Researcher: The target is a tRNA-specific adenosine deaminase from Bacillota: MIQADKIRFMREAIKQAKIAFKKGEIPIGAVIVKDGKIIARGRNKREETSLATAHAEIIAINAACKKLKDWRLTGCEMFVTVEPCVMCAGAILNARMKKVYFGAEEIKDGALVNAFAVLKKGSLNWSCPHEGGLLASECAALMVDFFKARRKNSRENI

The starting nanobody, numbered sequentially along its chain, is: QVQLVETGGGLVQAGGSLRLSCAASGNILSLFIMGWFRQAPGKQRELVAAIYPRGSTEYADSVKGRFTISRDNTKGSVYLQMNSLKPEDTAVYYCAAEQLRRSGSYERYWGRGTQVTVSS

Modeller: All structures and binding effects here are computed predictions, with nothing measured in an assay.

Researcher: What does Y52F in CDR2 do?

Modeller: The predicted effect is neutral. Phenylalanine keeps tyrosine's contact with target V144 and K148 but loses the hydrogen bond to R151, suggesting that the hydroxyl contributes little. The starting sequence remains the working design.

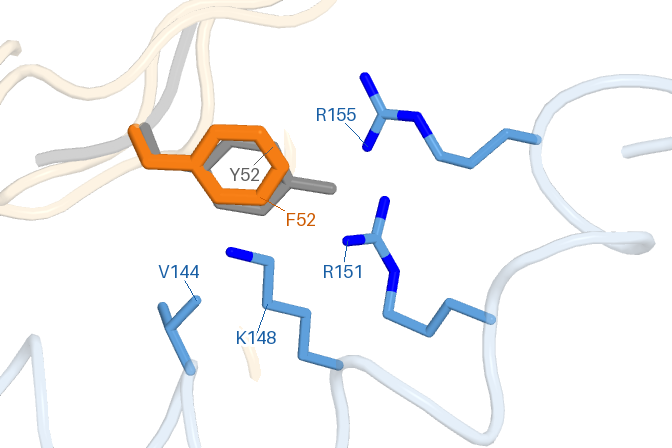
Y52F is shown near target V144, K148 and R151, with the old side chain gray, the new one orange and target residues blue. The close-ups each come from a single predicted structure, whose polar contacts are dashed; the text follows the consensus of the predictions, so the two can differ.

Researcher: What about L31M in CDR1 plus R102L in CDR3?

Modeller: L31M+R102L comes out behind in the prediction. Binder L31 rests against target A140. R102 lies against target I28, forms a salt bridge with E57 and hydrogen-bonds to the E83 backbone, while its own backbone bonds to R46 and E106. The candidate has no reliable placement. Leucine cannot replace arginine's polar bonds, a plausible cause, though L31M may contribute.

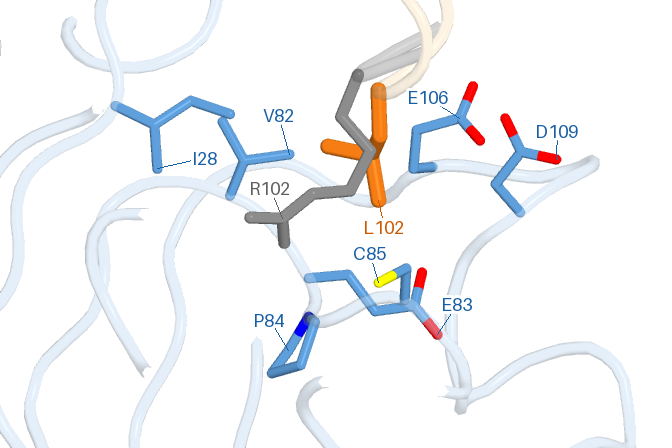
R102L is shown with target I28, V82, E83 and E106.

Researcher: How does E107F in CDR3 fare?

Modeller: Its predicted effect is negative. The glutamate lies against target K108, and with phenylalanine the binding arrangement becomes uncertain. An acid may suit that lysine better than an aromatic ring does.

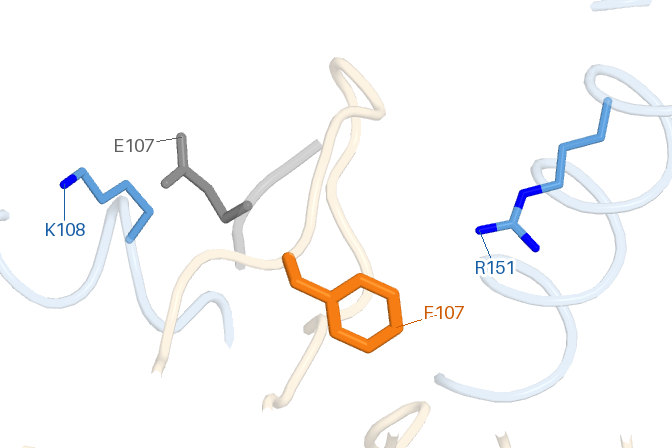
E107F, overlaid on the earlier design's pose, is shown near target K108 and R151.

Researcher: And R54I+Q99E, in CDR2 and CDR3?

Modeller: The pair comes out behind in the prediction. Binder R54 touches target A141 and pairs with D145, while Q99 hydrogen-bonds to the E105 backbone. No dependable pose emerges for the candidate. Removing a salt bridge could hurt, as could placing an acid near target E105 and E106, but the effects cannot be separated.

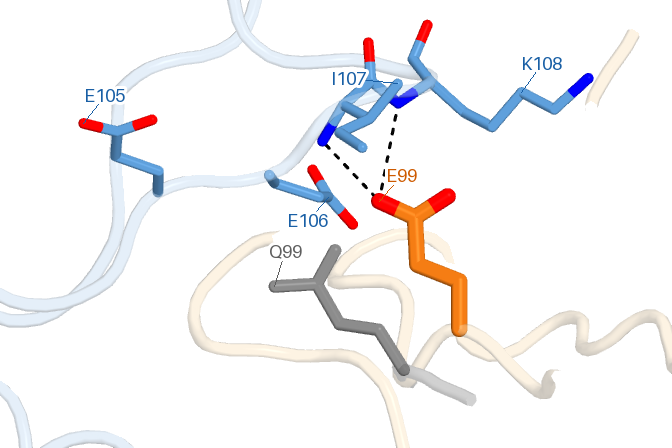
Q99E is shown beside target E105, E106, I107 and K108.

Researcher: What happens with Y106F in CDR3?

Modeller: It comes out level in the prediction and is not kept. The ring still meets target F147 and now touches R151. Binder L47 also reaches target R155, and R102 bonds to the V82 backbone, without a net benefit. The hydroxyl appears dispensable.

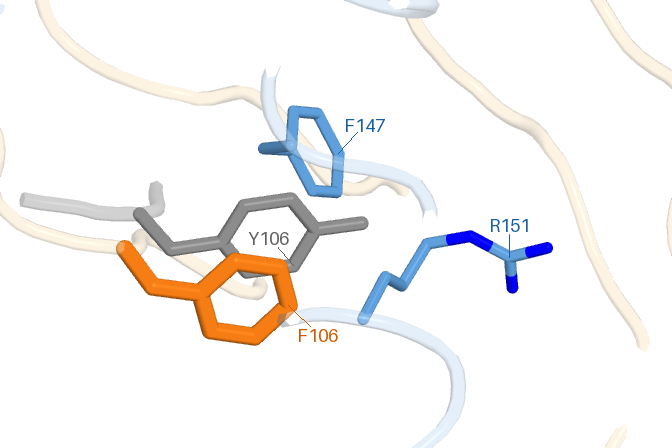
Y106F is shown beside target F147 and R151.

Researcher: What does R102G do?

Modeller: The predicted effect is negative, and the nanobody's position is unresolved. Glycine removes the side chain that reaches target I28, E57 and E83, and may loosen the loop. This isolates position 102 as important.

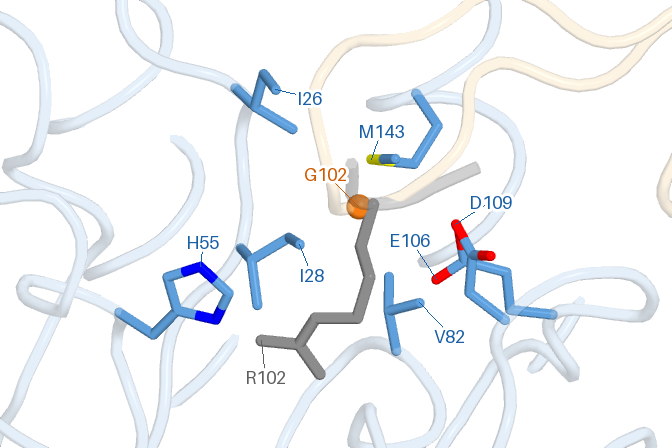
R102G is shown among target I28, H55, V82 and E106.

Researcher: And R102M?

Modeller: This candidate comes out behind in the prediction, also without a trustworthy pose. Methionine is long and flexible but cannot form the salt bridge with target E57, so filling the space seems insufficient.

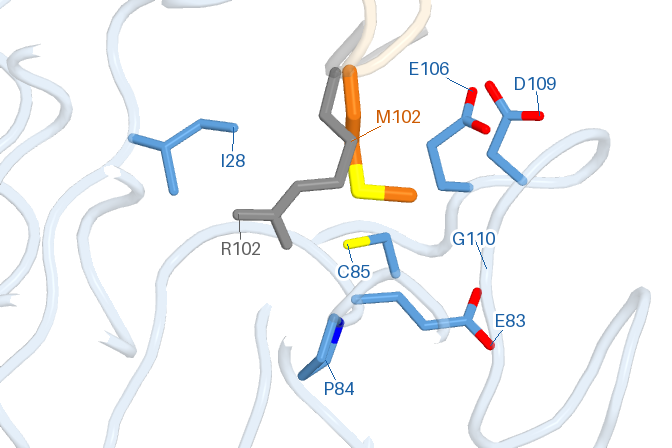
R102M is shown among target I28, E83, P84 and E106.

Researcher: How about P53V+Y109F, in CDR2 and CDR3?

Modeller: The prediction is essentially unchanged, so neither is kept. Valine retains proline's contact with target V144 and adds A141. Binder Y109 only grazes target I107 and K108, and F109 makes no consistent contact. Hydrogen bonds from binder Y52 to R151 and from the R102 backbone to E106 disappear, perhaps offsetting the added packing.

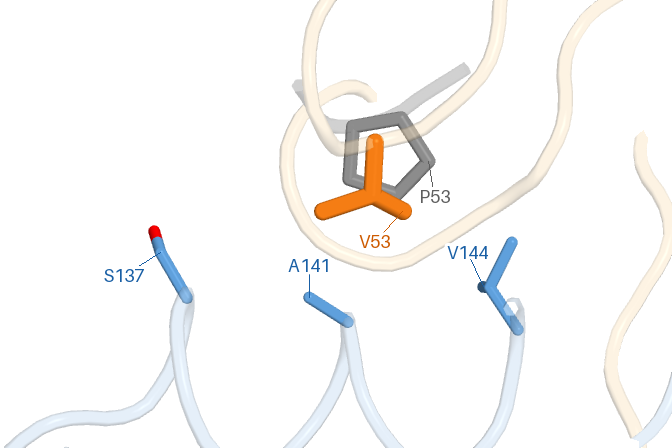
P53V is shown near target S137, A141 and V144.

Researcher: What does Y109F do alone?

Modeller: Its predicted effect is neutral. The ring now rests on target K108, and binder R102 gains a bond to the V82 backbone. This peripheral position seems indifferent to the hydroxyl, and the working design keeps tyrosine.

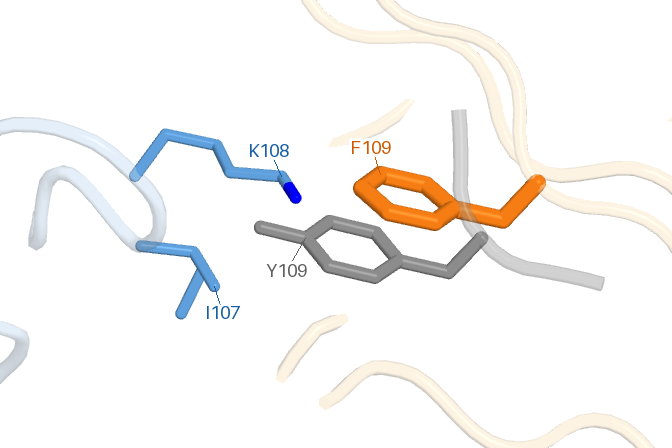
Y109F is shown beside target I107 and K108.

Researcher: What about P53F+S103N, in CDR2 and CDR3?

Modeller: Together they come out behind in the prediction. Binder P53 sits against target V144, and the S103 backbone bonds to R46. Both replacements are larger and might crowd these sites, but the candidate's pose is too uncertain to tell.

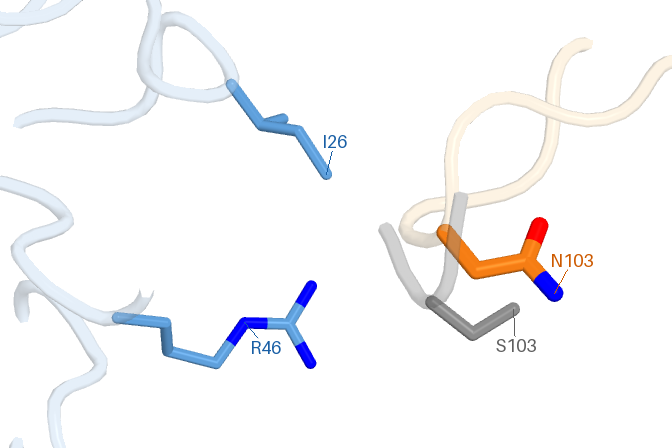
S103N is shown near target I26 and R46.

Researcher: And S56H+L100R, in the same loops?

Modeller: The pair comes out even in the prediction and is set aside. Serine brushes target K148, whereas histidine finds no stable partner. Arginine keeps leucine's contact with target F147, loses M143 and brings positive charge near R151. Binder E58 gains a salt bridge with K148, which may compensate, while Y106 leaves F147 and R102 loses its backbone bond to E106.

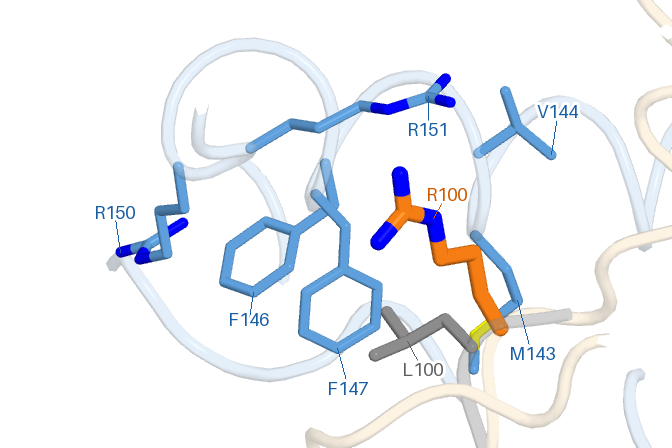
L100R is shown among target M143, F146, F147 and R151.

Researcher: How does Y52E+Q99R fare?

Modeller: It comes out ahead in the prediction and becomes the working design. Binder E52 still touches target V144 and K148, and trades the hydrogen bond to R151 for a salt bridge with K148, despite nearby acidic D145. R99 keeps the bond to the E105 backbone and adds a salt bridge with target E106.

Binder S103 gains a bond to target D109, while L31 leaves A140, L100 leaves M143 and R102 loses its backbone bond to R46. Better charge matching is a likely explanation, but neither mutation can take the credit alone.

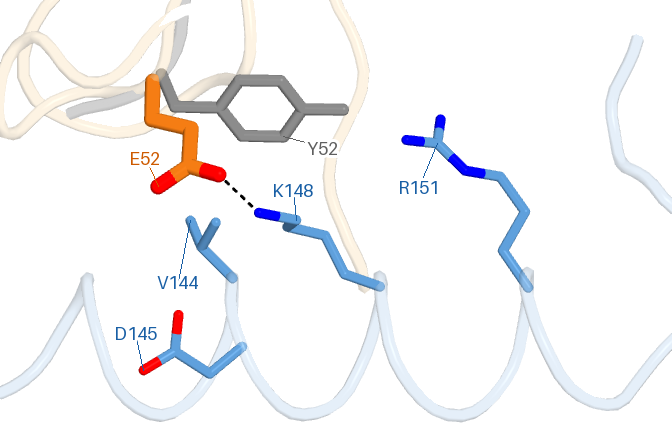
Y52E is shown with target V144, D145, K148 and R151.

Researcher: What does R102N do on that background?

Modeller: The predicted effect is strongly negative. In the working design, the arginine lies among target I28, V82 and E106 and bonds to H55, E57 and the E83 backbone. Asparagine yields no credible placement. Although polar, it probably lacks the necessary reach and charge.

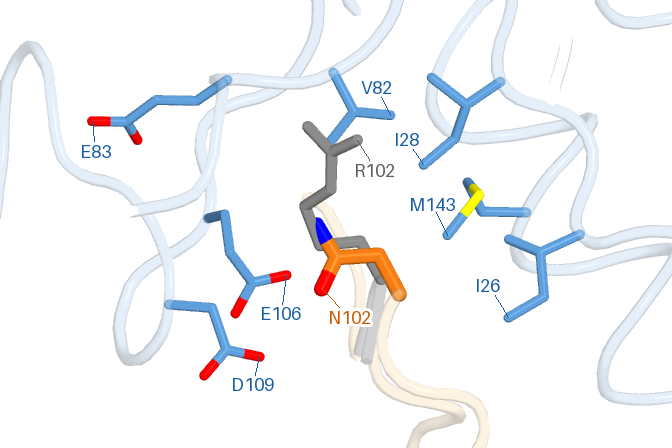
R102N is shown among target I28, V82, E83 and E106.

Researcher: What about E98T+Y106K, both in CDR3?

Modeller: This candidate comes out far ahead in the prediction and is the new working design. Threonine keeps glutamate's contact with target F147 but gives up its salt bridge with R151, which binder E58 now supplies. Lysine also stays on F147, losing tyrosine's bond to R150 but reaching the target's C-terminal tail. There it pairs with E156, bonds to the N157 backbone and touches I158.

Binder I33 and framework L47 also meet I158. Engaging the tail may outweigh losing the R99 salt bridge to target E106 and the S103 bond to D109, though the mutations' separate shares are unknown.

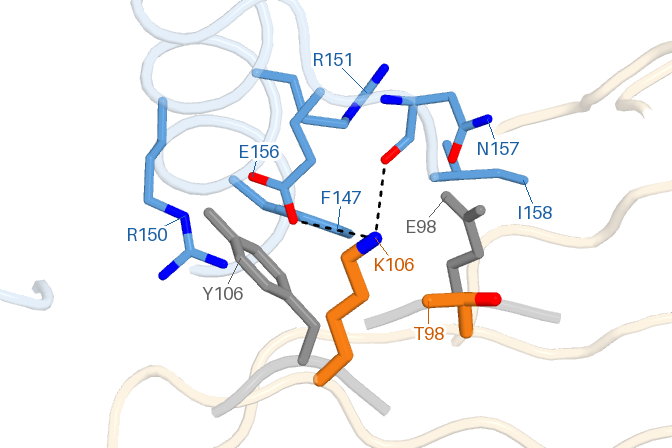
E98T+Y106K is shown with target F147, R151, E156, N157 and I158.

Researcher: And R102T+G104A in CDR3?

Modeller: The pair falls far behind in the prediction, with no settled pose. Threonine cannot reproduce arginine's network around target E57. Binder G104 bonds through its backbone to target R150, and alanine might disturb that geometry, although the change at 102 could suffice to explain the loss.

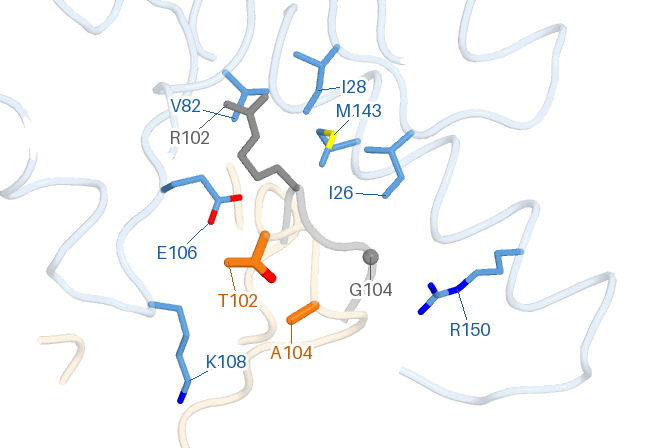
R102T+G104A, overlaid on the earlier design's pose, is shown near target I28, V82, E106 and R150.

Researcher: How does I33Q in CDR1 do?

Modeller: Its predicted effect is negative. Isoleucine nestles against target V144, F147 and I158, whereas glutamine only skims V144 and K148. Binder L47 loses I158, E52 loses V144 and R54 loses its salt bridge with D145, despite new contacts from L31 and P53. A polar amide seems poorly suited to this hydrophobic patch.

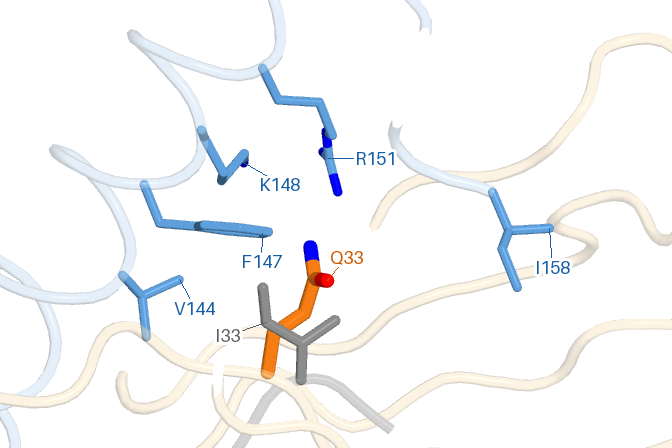
I33Q is shown among target V144, F147, K148 and I158.

Researcher: And I33V?

Modeller: It comes out ahead in the prediction and is kept. Valine holds target F147 and I158 but lets go of V144. Binder E52 loses V144 and its salt bridge with K148, and E58 loses its pairing with R151. These losses do not explain the gain, though a smaller hydrophobic side chain may fit more comfortably.

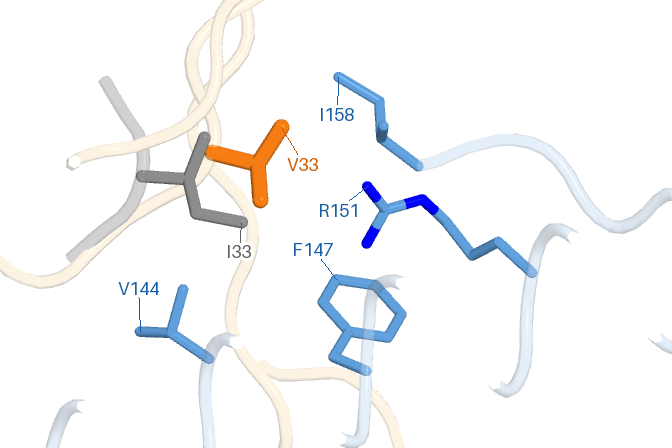
I33V is shown among target V144, F147, R151 and I158.

Researcher: Which design is best overall?

Modeller: I33V+Y52E+E98T+Q99R+Y106K, which has a confidently modelled interface and comes out far ahead of the start in the prediction: QVQLVETGGGLVQAGGSLRLSCAASGNILSLFVMGWFRQAPGKQRELVAAIEPRGSTEYADSVKGRFTISRDNTKGSVYLQMNSLKPEDTAVYYCAATRLRRSGSKERYWGRGTQVTVSS

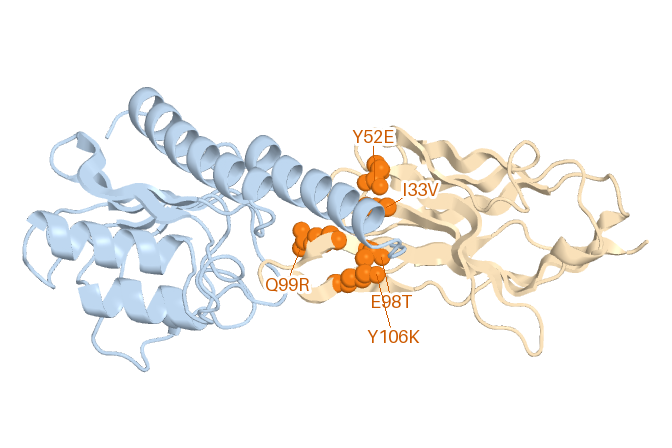
The final complex is shown with the target pale blue, the binder pale orange and mutated side chains as orange spheres.

Researcher: What does this target want from a binder?

Modeller: The predictions favor arginine at binder position 102, reaching target E57, H55 and the E83 backbone. They also favor a compact hydrophobic residue at 33, joining T98 against target F147 and I158. Binder L100 covers I26, F146 and F147, while F37, L47 and A50 gather around I158.

Around that core, the favored design matches charges: binder K106 with target E156, R101 with D109, R54 with D145, and E52 now with R151. Binder R99 has no steady final contact, so its value is uncertain.

The tyrosine hydroxyls at 52, 106 and 109 appear optional. The predictions argue against shortening or neutralizing binder R102, putting polar glutamine at 33, or replacing E107 with phenylalanine beside target K108.